# Side-chain swaps in a nanobody against a Neisseria Fido domain-containing protein

The site on this Neisseria Fido domain-containing protein mixes nonpolar helical side chains with polar groups and loop backbone. A binder has to cover the greasy parts without crowding them or stranding polar atoms away from water. All structures and binding effects described here were predicted by computation, and none was measured.

Target sequence: MFPDKYKLSLKENIFLAKKVLVAQIHNLSRFENCQTTLLQTEQIIHGKNVASASLEDIQTILNLKRAYQYVISHISNGEPVDISLLKKINNIVAKDDSLAPGDFRTGSVGVTLLDGSRHAPNPVKEIEVARVLQNIGLQSGSTTEAAVRFMLYCMRQQVFWDGNKRTATLFANGLMMAGGCGILEISEMQMPQFNEKLSAFYRSGDDTDISKFVYQNCISGID

Starting nanobody: QVQLVESGGGMVQPGGSLRLSCAASGFTFSDHSMSWVRRAPGKGPEWVSTIFGSGGSTSYAESVEGRFTISRDNAKNTLYLQMNSLKPEDTALYYCAKADVIGGFVIITYWGQGTQVTVSS

Backbone model:
Amino acid sequence: MFPDKYKLSLKENIFLAKKVLVAQIHNLSRFENCQTTLLQTEQIIHGKNVASASLEDIQTILNLKRAYQYVISHISNGEPVDISLLKKINNIVAKDDSLAPGDFRTGSVGVTLLDGSRHAPNPVKEIEVARVLQNIGLQSGSTTEAAVRFMLYCMRQQVFWDGNKRTATLFANGLMMAGGCGILEISEMQMPQFNEKLSAFYRSGDDTDISKFVYQNCISGID
Amino acid sequence: QVQLVESGGGMVQPGGSLRLSCAASGFTFSDHSMSWVRRAPGKGPEWVSTIFGSGGSTSYAESVEGRFTISRDNAKNTLYLQMNSLKPEDTALYYCAKADVIGGFVIITYWGQGTQVTVSS
Repeated sequence: MFPDKYKLSLKENIFLAKKVLVAQIHNLSRFENCQTTLLQTEQIIHGKNVASASLEDIQTILNLKRAYQYVISHISNGEPVDISLLKKINNIVAKDDSLAPGDFRTGSVGVTLLDGSRHAPNPVKEIEVARVLQNIGLQSGSTTEAAVRFMLYCMRQQVFWDGNKRTATLFANGLMMAGGCGILEISEMQMPQFNEKLSAFYRSGDDTDISKFVYQNCISGID
Repeated sequence: QVQLVESGGGMVQPGGSLRLSCAASGFTFSDHSMSWVRRAPGKGPEWVSTIFGSGGSTSYAESVEGRFTISRDNAKNTLYLQMNSLKPEDTALYYCAKADVIGGFVIITYWGQGTQVTVSS
């Protein structure tokens, strides 16, 4: 059981989300192994020319910026936090990477785990993803726990053709903002330990260790 | 201290009806959404229905829509579930639940003890 660590007003949570925008985009870009530094990420976000950054890295960062701003606007306007939002986030973040941005995959994908084994989950239909989200709300007891567990489900299930980690993390932050729970951020410093626990979770299906790690280390609010 | 006490369960034949009640205390009932959740033998929890704190909006699981009606009496701090046209697959322990609704997404924060509904010939 992971009770909410923060109880912020919507205004406070949106302020925090905007304040940490550059850091969030930079950290999310690490899922794509972007070579940009934090300074270069900031320059790209502010529309500056960064000649040493690849076009692919620039596109990734700009797509993350657009998706993050979309989530902030969506939550600020009181729009629903549901499967439609999840798909829209993917449509934005994976625009240049995915076979079908914003659509749940119908074909095979897979990832190679740290131990060399392969994780290749079956496709799932939208109704099944919606059911999982609902069940997580029934079983989690807090908005923070629901956000963490659904993020991890989406990552492991690989529900989209591409952009699953970026999409899952941004959606979790949408739920966190809507609930006043702070922000969820897997920092560059935390990424090695996160990836180790994610690989174990992908293999076993047991999210106990990784969910505790995220809850304890990756959630911030306002003092 | 939040307390939710369900009643009204029992044995009923297929096609029959039951009305469940839930007495709520320890929070401002009218400010909070309330849900019914059920747990069939050997299965995990299944969301059945939610009624929002304003008292107007309701939503239902596809499996019960048209047969079940959720309602509330804010003056009596009581939640109701009218169950009609009952089927054997409705057999479950039915829980009254205090819900937080976050952008339309339902989070269950407190559970009652449940009341058993058994539908069999």

Each mutant was built from and compared with the reference, the best design up to that point. All swaps were in the binder.

## I102L + I107S

With I102L + I107S, predicted binding suffered badly. In the binder's CDR3 loop, Ile102 had rested against target Leu175, Ala178 and Gly179, and Ile107 against target Ser142. The mutant could not be placed reliably, so altered branching and lost nonpolar surface both remained possible causes.

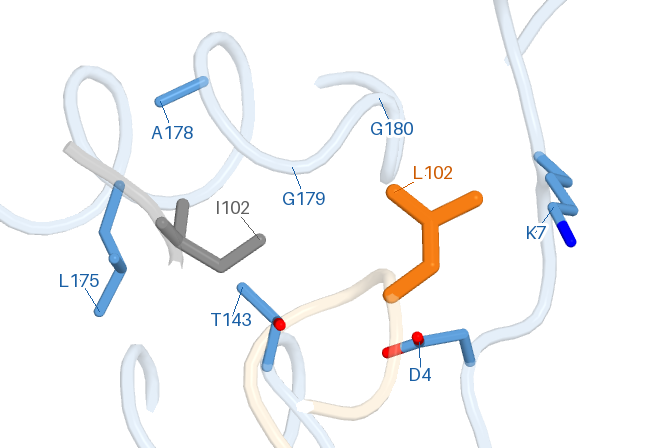
I102L overlaid on the reference pose, with the old side chain gray, the new one orange, and target residues including Leu175, Ala178 and Gly179 blue. In every panel, a dashed line is a polar contact in that particular model; the text follows the consensus of the predictions, so the two can differ.

## I102Q

The I102Q mutant was predicted to engage the target far less strongly than the reference did. No dependable complex emerged, but a polar amide probably suited the nonpolar patch around target Leu175 and Ala178 poorly.

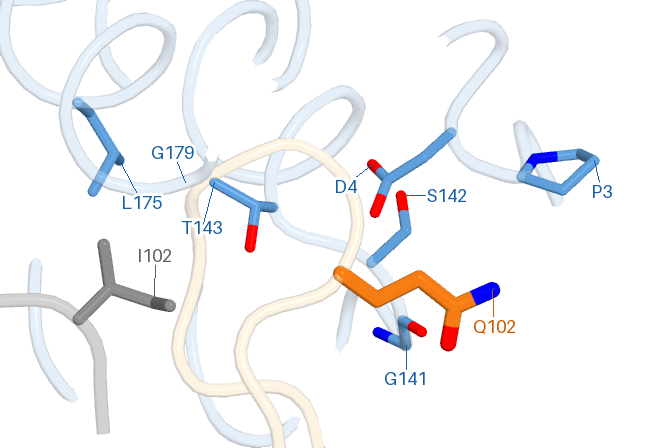
I102Q overlaid on the reference pose, near target Thr143, Leu175 and Gly179.

## F105L + I108E

Introducing F105L + I108E gave much looser predicted binding. Binder Phe105 had covered target Leu133, Gly137 and Leu175, while Ile108 had touched target Leu138 and formed a backbone hydrogen bond with Gly137. Charge beside Leu138 may have been costly, but the mutant's placement was uncertain and neither swap was isolated.

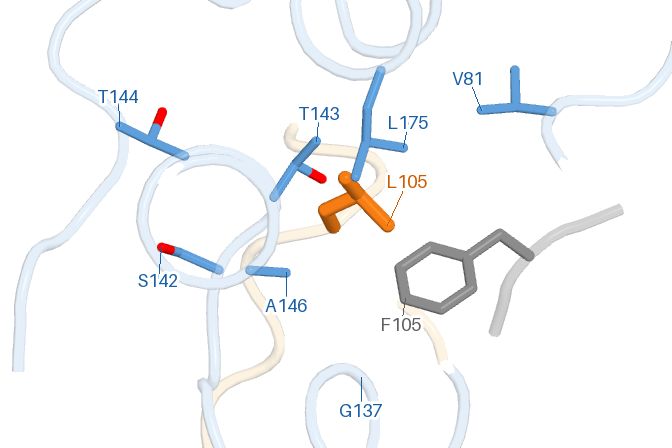
F105L overlaid on the reference pose, near target Val81, Gly137 and Leu175.

## H32Y + S54D + G103L + F105I

After H32Y + S54D + G103L + F105I, the binder was expected to bind far more loosely. Its His32 (CDR1) and Ser54 (CDR2) had made no lasting contact, whereas Gly103 had hydrogen-bonded to target Val81, backbone to backbone. The CDR3 swaps were therefore likelier causes, though no trustworthy structure confirmed this.

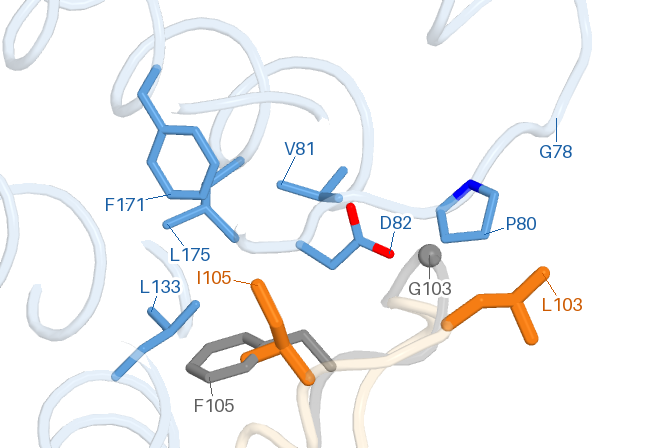
F105I and G103L near target Pro80, Val81, Leu133 and Leu175.

## I102V

With I102V, predicted binding improved greatly. Valine kept isoleucine's contacts with target Leu175, Ala178 and Gly179 and added Thr143. One carbon smaller but still branched at the beta carbon, it probably seated more snugly. This mutant became the reference.

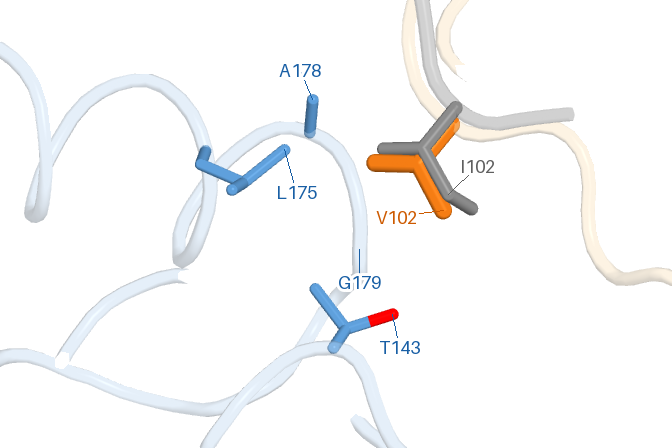
I102V beside target Thr143, Leu175, Ala178 and Gly179.

## V102L + F105E + I108R + T109P

The V102L + F105E + I108R + T109P mutant engaged the target far more weakly in the model, with no clear binding geometry. Charges replaced the side chains covering target Leu133, Leu175 and Leu138, position 102 grew, and proline constrained the backbone near target Gly141. Any of these could have contributed.

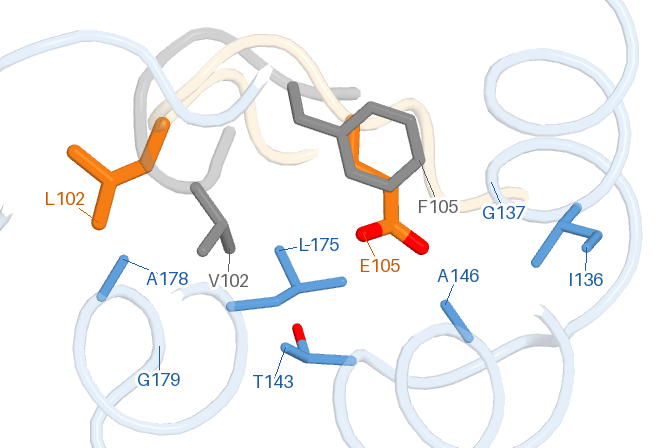
F105E and V102L overlaid on the reference pose, near target Gly137, Thr143 and Leu175.

## S54D + D100K + F105L + V106I

Introducing S54D + D100K + F105L + V106I gave tighter predicted binding and a new reference. Binder Asp100 had lacked a stable partner, but Lys100 formed a salt bridge with target Asp4 and a hydrogen bond to the Gly179 backbone. Leu105 held target Leu133 and Leu175 but gave up Gly137, and framework Trp47 lost target Gln134. Position 54 stayed out of contact, and 106 still grazed target Gly137 and Leu138. Charge complementarity was a plausible explanation, although D100K was never tested alone.

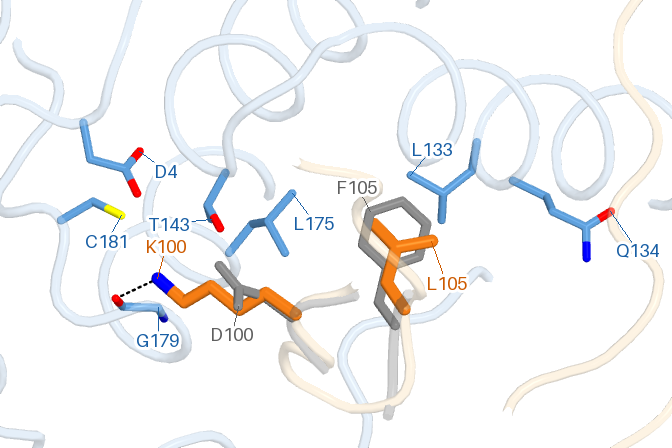
F105L and D100K near target Asp4, Leu133, Leu175 and Gly179.

## H32Y + S33A + V102I + G103L

After H32Y + S33A + V102I + G103L, the binder was expected to bind more loosely. The CDR1 positions remained off the interface. Leu103 kept the backbone bond and spread over target Ile75, Gly78 through Val81, and Ala178. However, binder residues 102 and 107 lost target Thr143, and Lys100 lost its bond to target Gly179. Undoing the favorable I102V swap probably contributed.

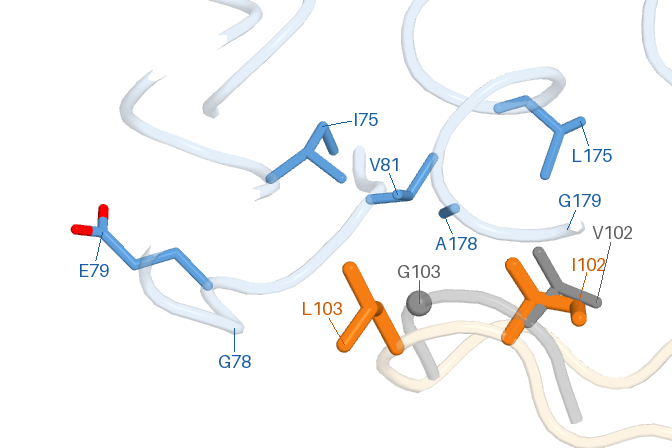
G103L and V102I near target Ile75, Val81, Leu175 and Ala178.

## K100D + G103N + L105R + I106V

With K100D + G103N + L105R + I106V, computed binding suffered severely, and no credible complex was obtained. The swaps removed the lysine paired with target Asp4 and put a charge where leucine had met target Leu133 and Leu175. Both were plausible penalties, inseparable from the accompanying swaps.

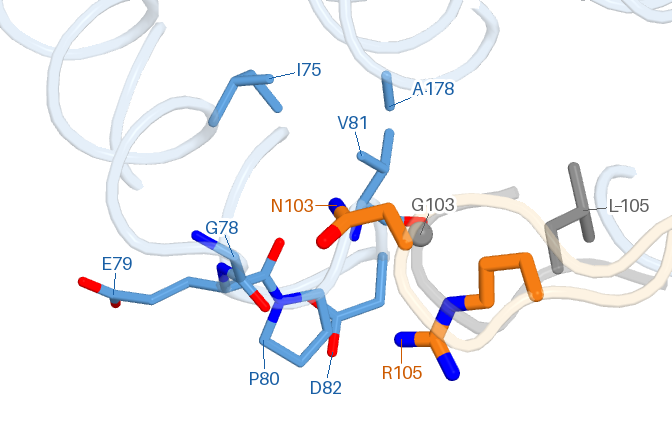
L105R and G103N overlaid on the reference pose, near target Pro80, Val81 and Ala178.

## D54S

The D54S mutant was predicted to engage the target about as strongly as the reference did. Neither side chain made lasting contact from this CDR2 position, and Asp54 was retained.

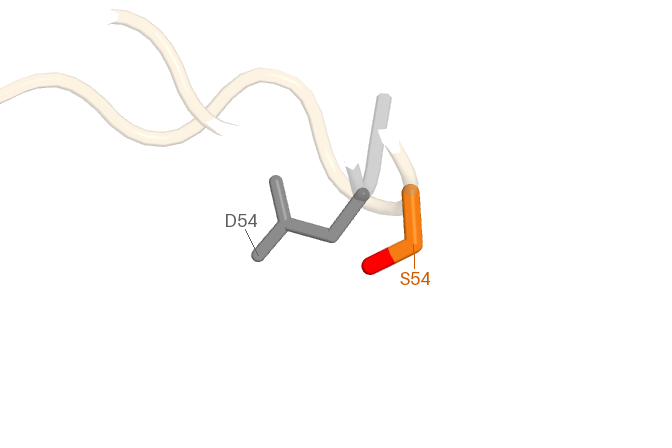
D54S, with no target residue near enough to draw.

## G103F + I107V

Introducing G103F + I107V gave looser predicted binding. Phe103 preserved the backbone bond and reached target Leu10, Ile75, Gly78, Val81 and Ala178. The shorter Val107 kept target Ser142 but lost Thr143, and Val102 lost target Gly179. The added surface apparently did not compensate for poorer seating elsewhere.

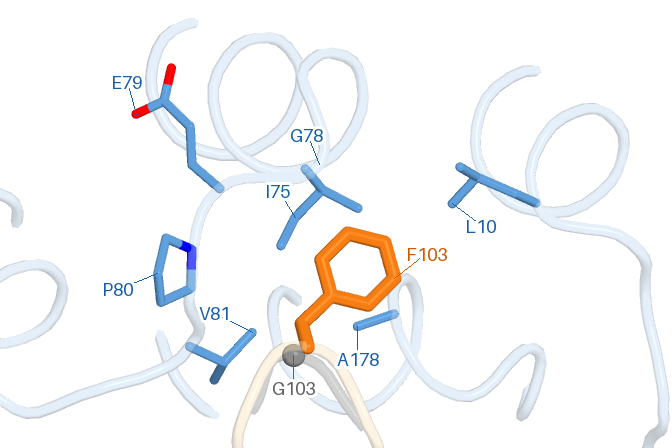
G103F near target Leu10, Ile75, Val81 and Ala178.

## I106Y

After I106Y, the binder was expected to bind much more loosely. Tyrosine, like isoleucine, only brushed target Gly137 and Leu138, while the hydrogen bond from Lys100 moved from target Gly179 to Thr143. The ring may have disturbed the loop, but the contacts did not explain so large a loss.

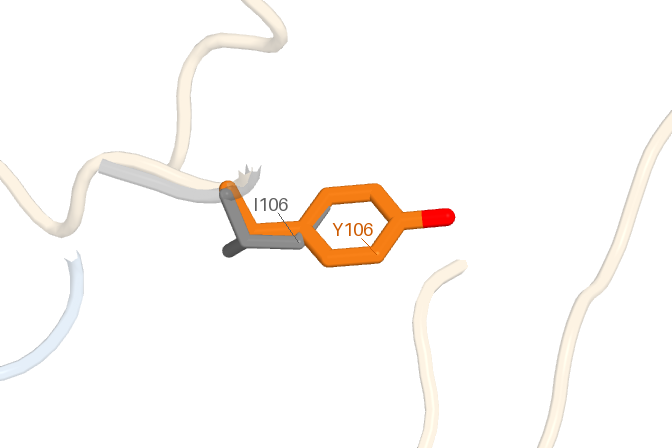
I106Y, with no target residue near enough to draw.

## I108L + T109N

With I108L + T109N, modelled binding suffered greatly. Leu108 still touched target Leu138 but lost the backbone bond to Gly137, and residue 109 still skimmed target Gly141. Binder Ile107 gained target Gly137, while Lys100 and Val102 lost target Gly179 and Thr143, respectively. Beta-branched residues favor an extended backbone, so replacing both may have shifted the loop.

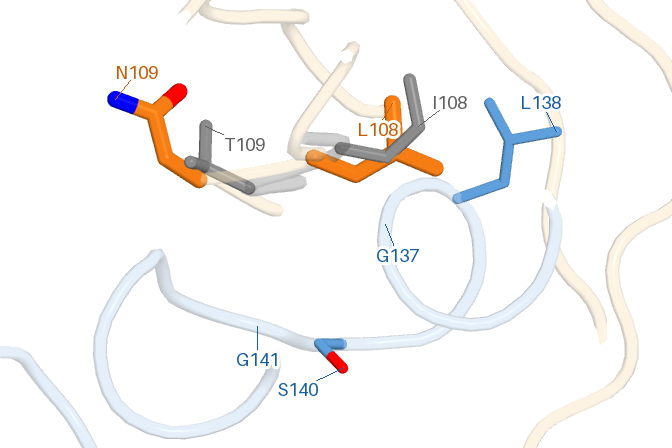
I108L and T109N near target Gly137, Leu138, Ser140 and Gly141.

## F52N + I106V

The F52N + I106V mutant was predicted to engage the target more strongly than the reference, and replaced it. Position 52 in CDR2 made no persistent contact before or after, and Val106 remained at the fringe of target Gly137 and Leu138. The contacts left the gain unexplained.

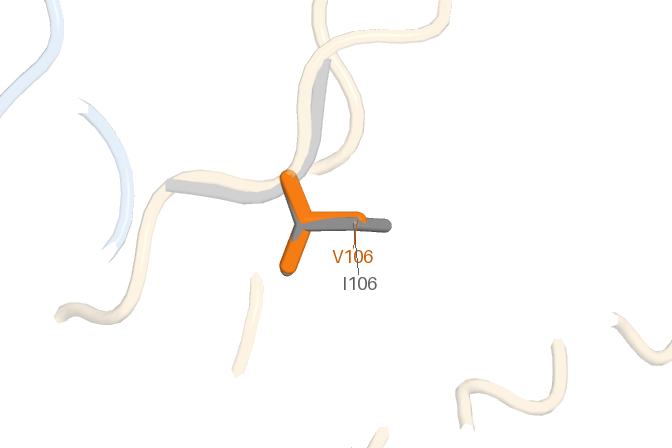
I106V, with no target residue near enough to draw.

## L105F + T109Y

Introducing L105F + T109Y gave looser computed binding. Phe105 regained target Gly137, and framework Pro45 gained target Leu138. Tyr109 lay against target Asp4, Gly141 and Ser142 and hydrogen-bonded to Asp4 and Thr143. Binder Lys100, however, lost its salt bridge, suggesting that tyrosine competed for the same carboxylate.

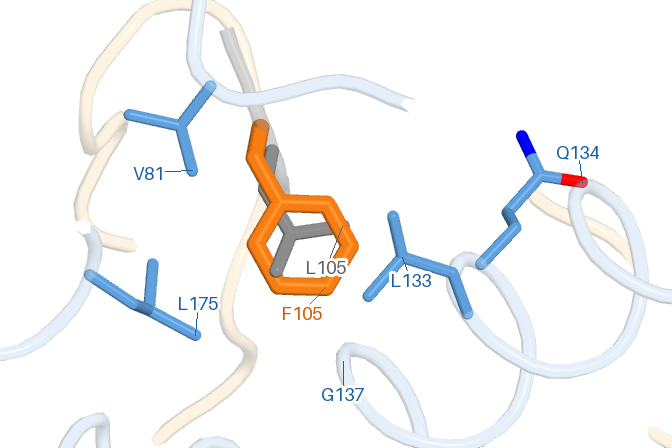
L105F near target Leu133, Gly137 and Leu175.

## G103K + L105I

After G103K + L105I, the binder was expected to bind more loosely. Lys103 kept the backbone bond and lay along target Gly78, Pro80 and Val81, and Ile105 also reached that valine. Binder Val102 lost target Thr143, perhaps because the new contacts displaced the loop.

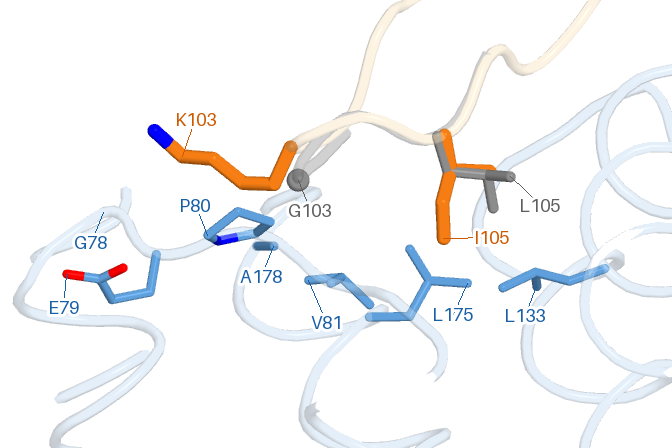
G103K and L105I near target Gly78, Pro80, Val81 and Leu133.

## The resulting design and its interface

The best design was the F52N + I106V mutant, predicted to bind far better than the start. Its net swaps were F52N + S54D + D100K + I102V + F105L.

Final nanobody: QVQLVESGGGMVQPGGSLRLSCAASGFTFSDHSMSWVRRAPGKGPEWVSTINGDGGSTSYAESVEGRFTISRDNAKNTLYLQMNSLKPEDTALYYCAKAKVVGGLVIITYWGQGTQVTVSS

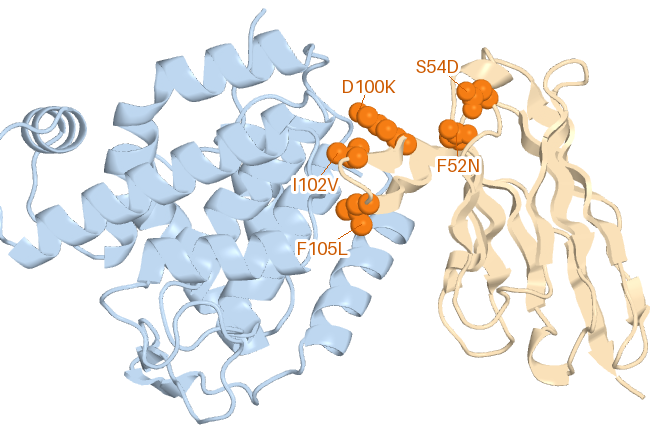
The final complex, with the target pale blue, the binder pale orange, and side chains differing from the start as orange spheres.

The predictions favored an interface carried by CDR3, with framework Val37 and Trp47 against target Leu138, and Pro45 against target Gln139. The clearest preference was for a small, branched, nonpolar valine at binder position 102. Evidence from combined swaps supported lysine at 100 facing target Asp4, leucine at 105 on target Leu133 and Leu175, and isoleucines at 107 and 108. Binder Gly103 and Ile108 supplied backbone hydrogen bonds to target Val81 and Gly137, respectively.

The predictions disfavored glutamine at 102 and tyrosine at 106, along with combinations that put charge at 105 or 108, enlarged Gly103 or replaced Thr109. Overall, they favored a compact, largely nonpolar loop that kept its backbone bonds and salt bridge over one that gained new contacts at the expense of existing ones.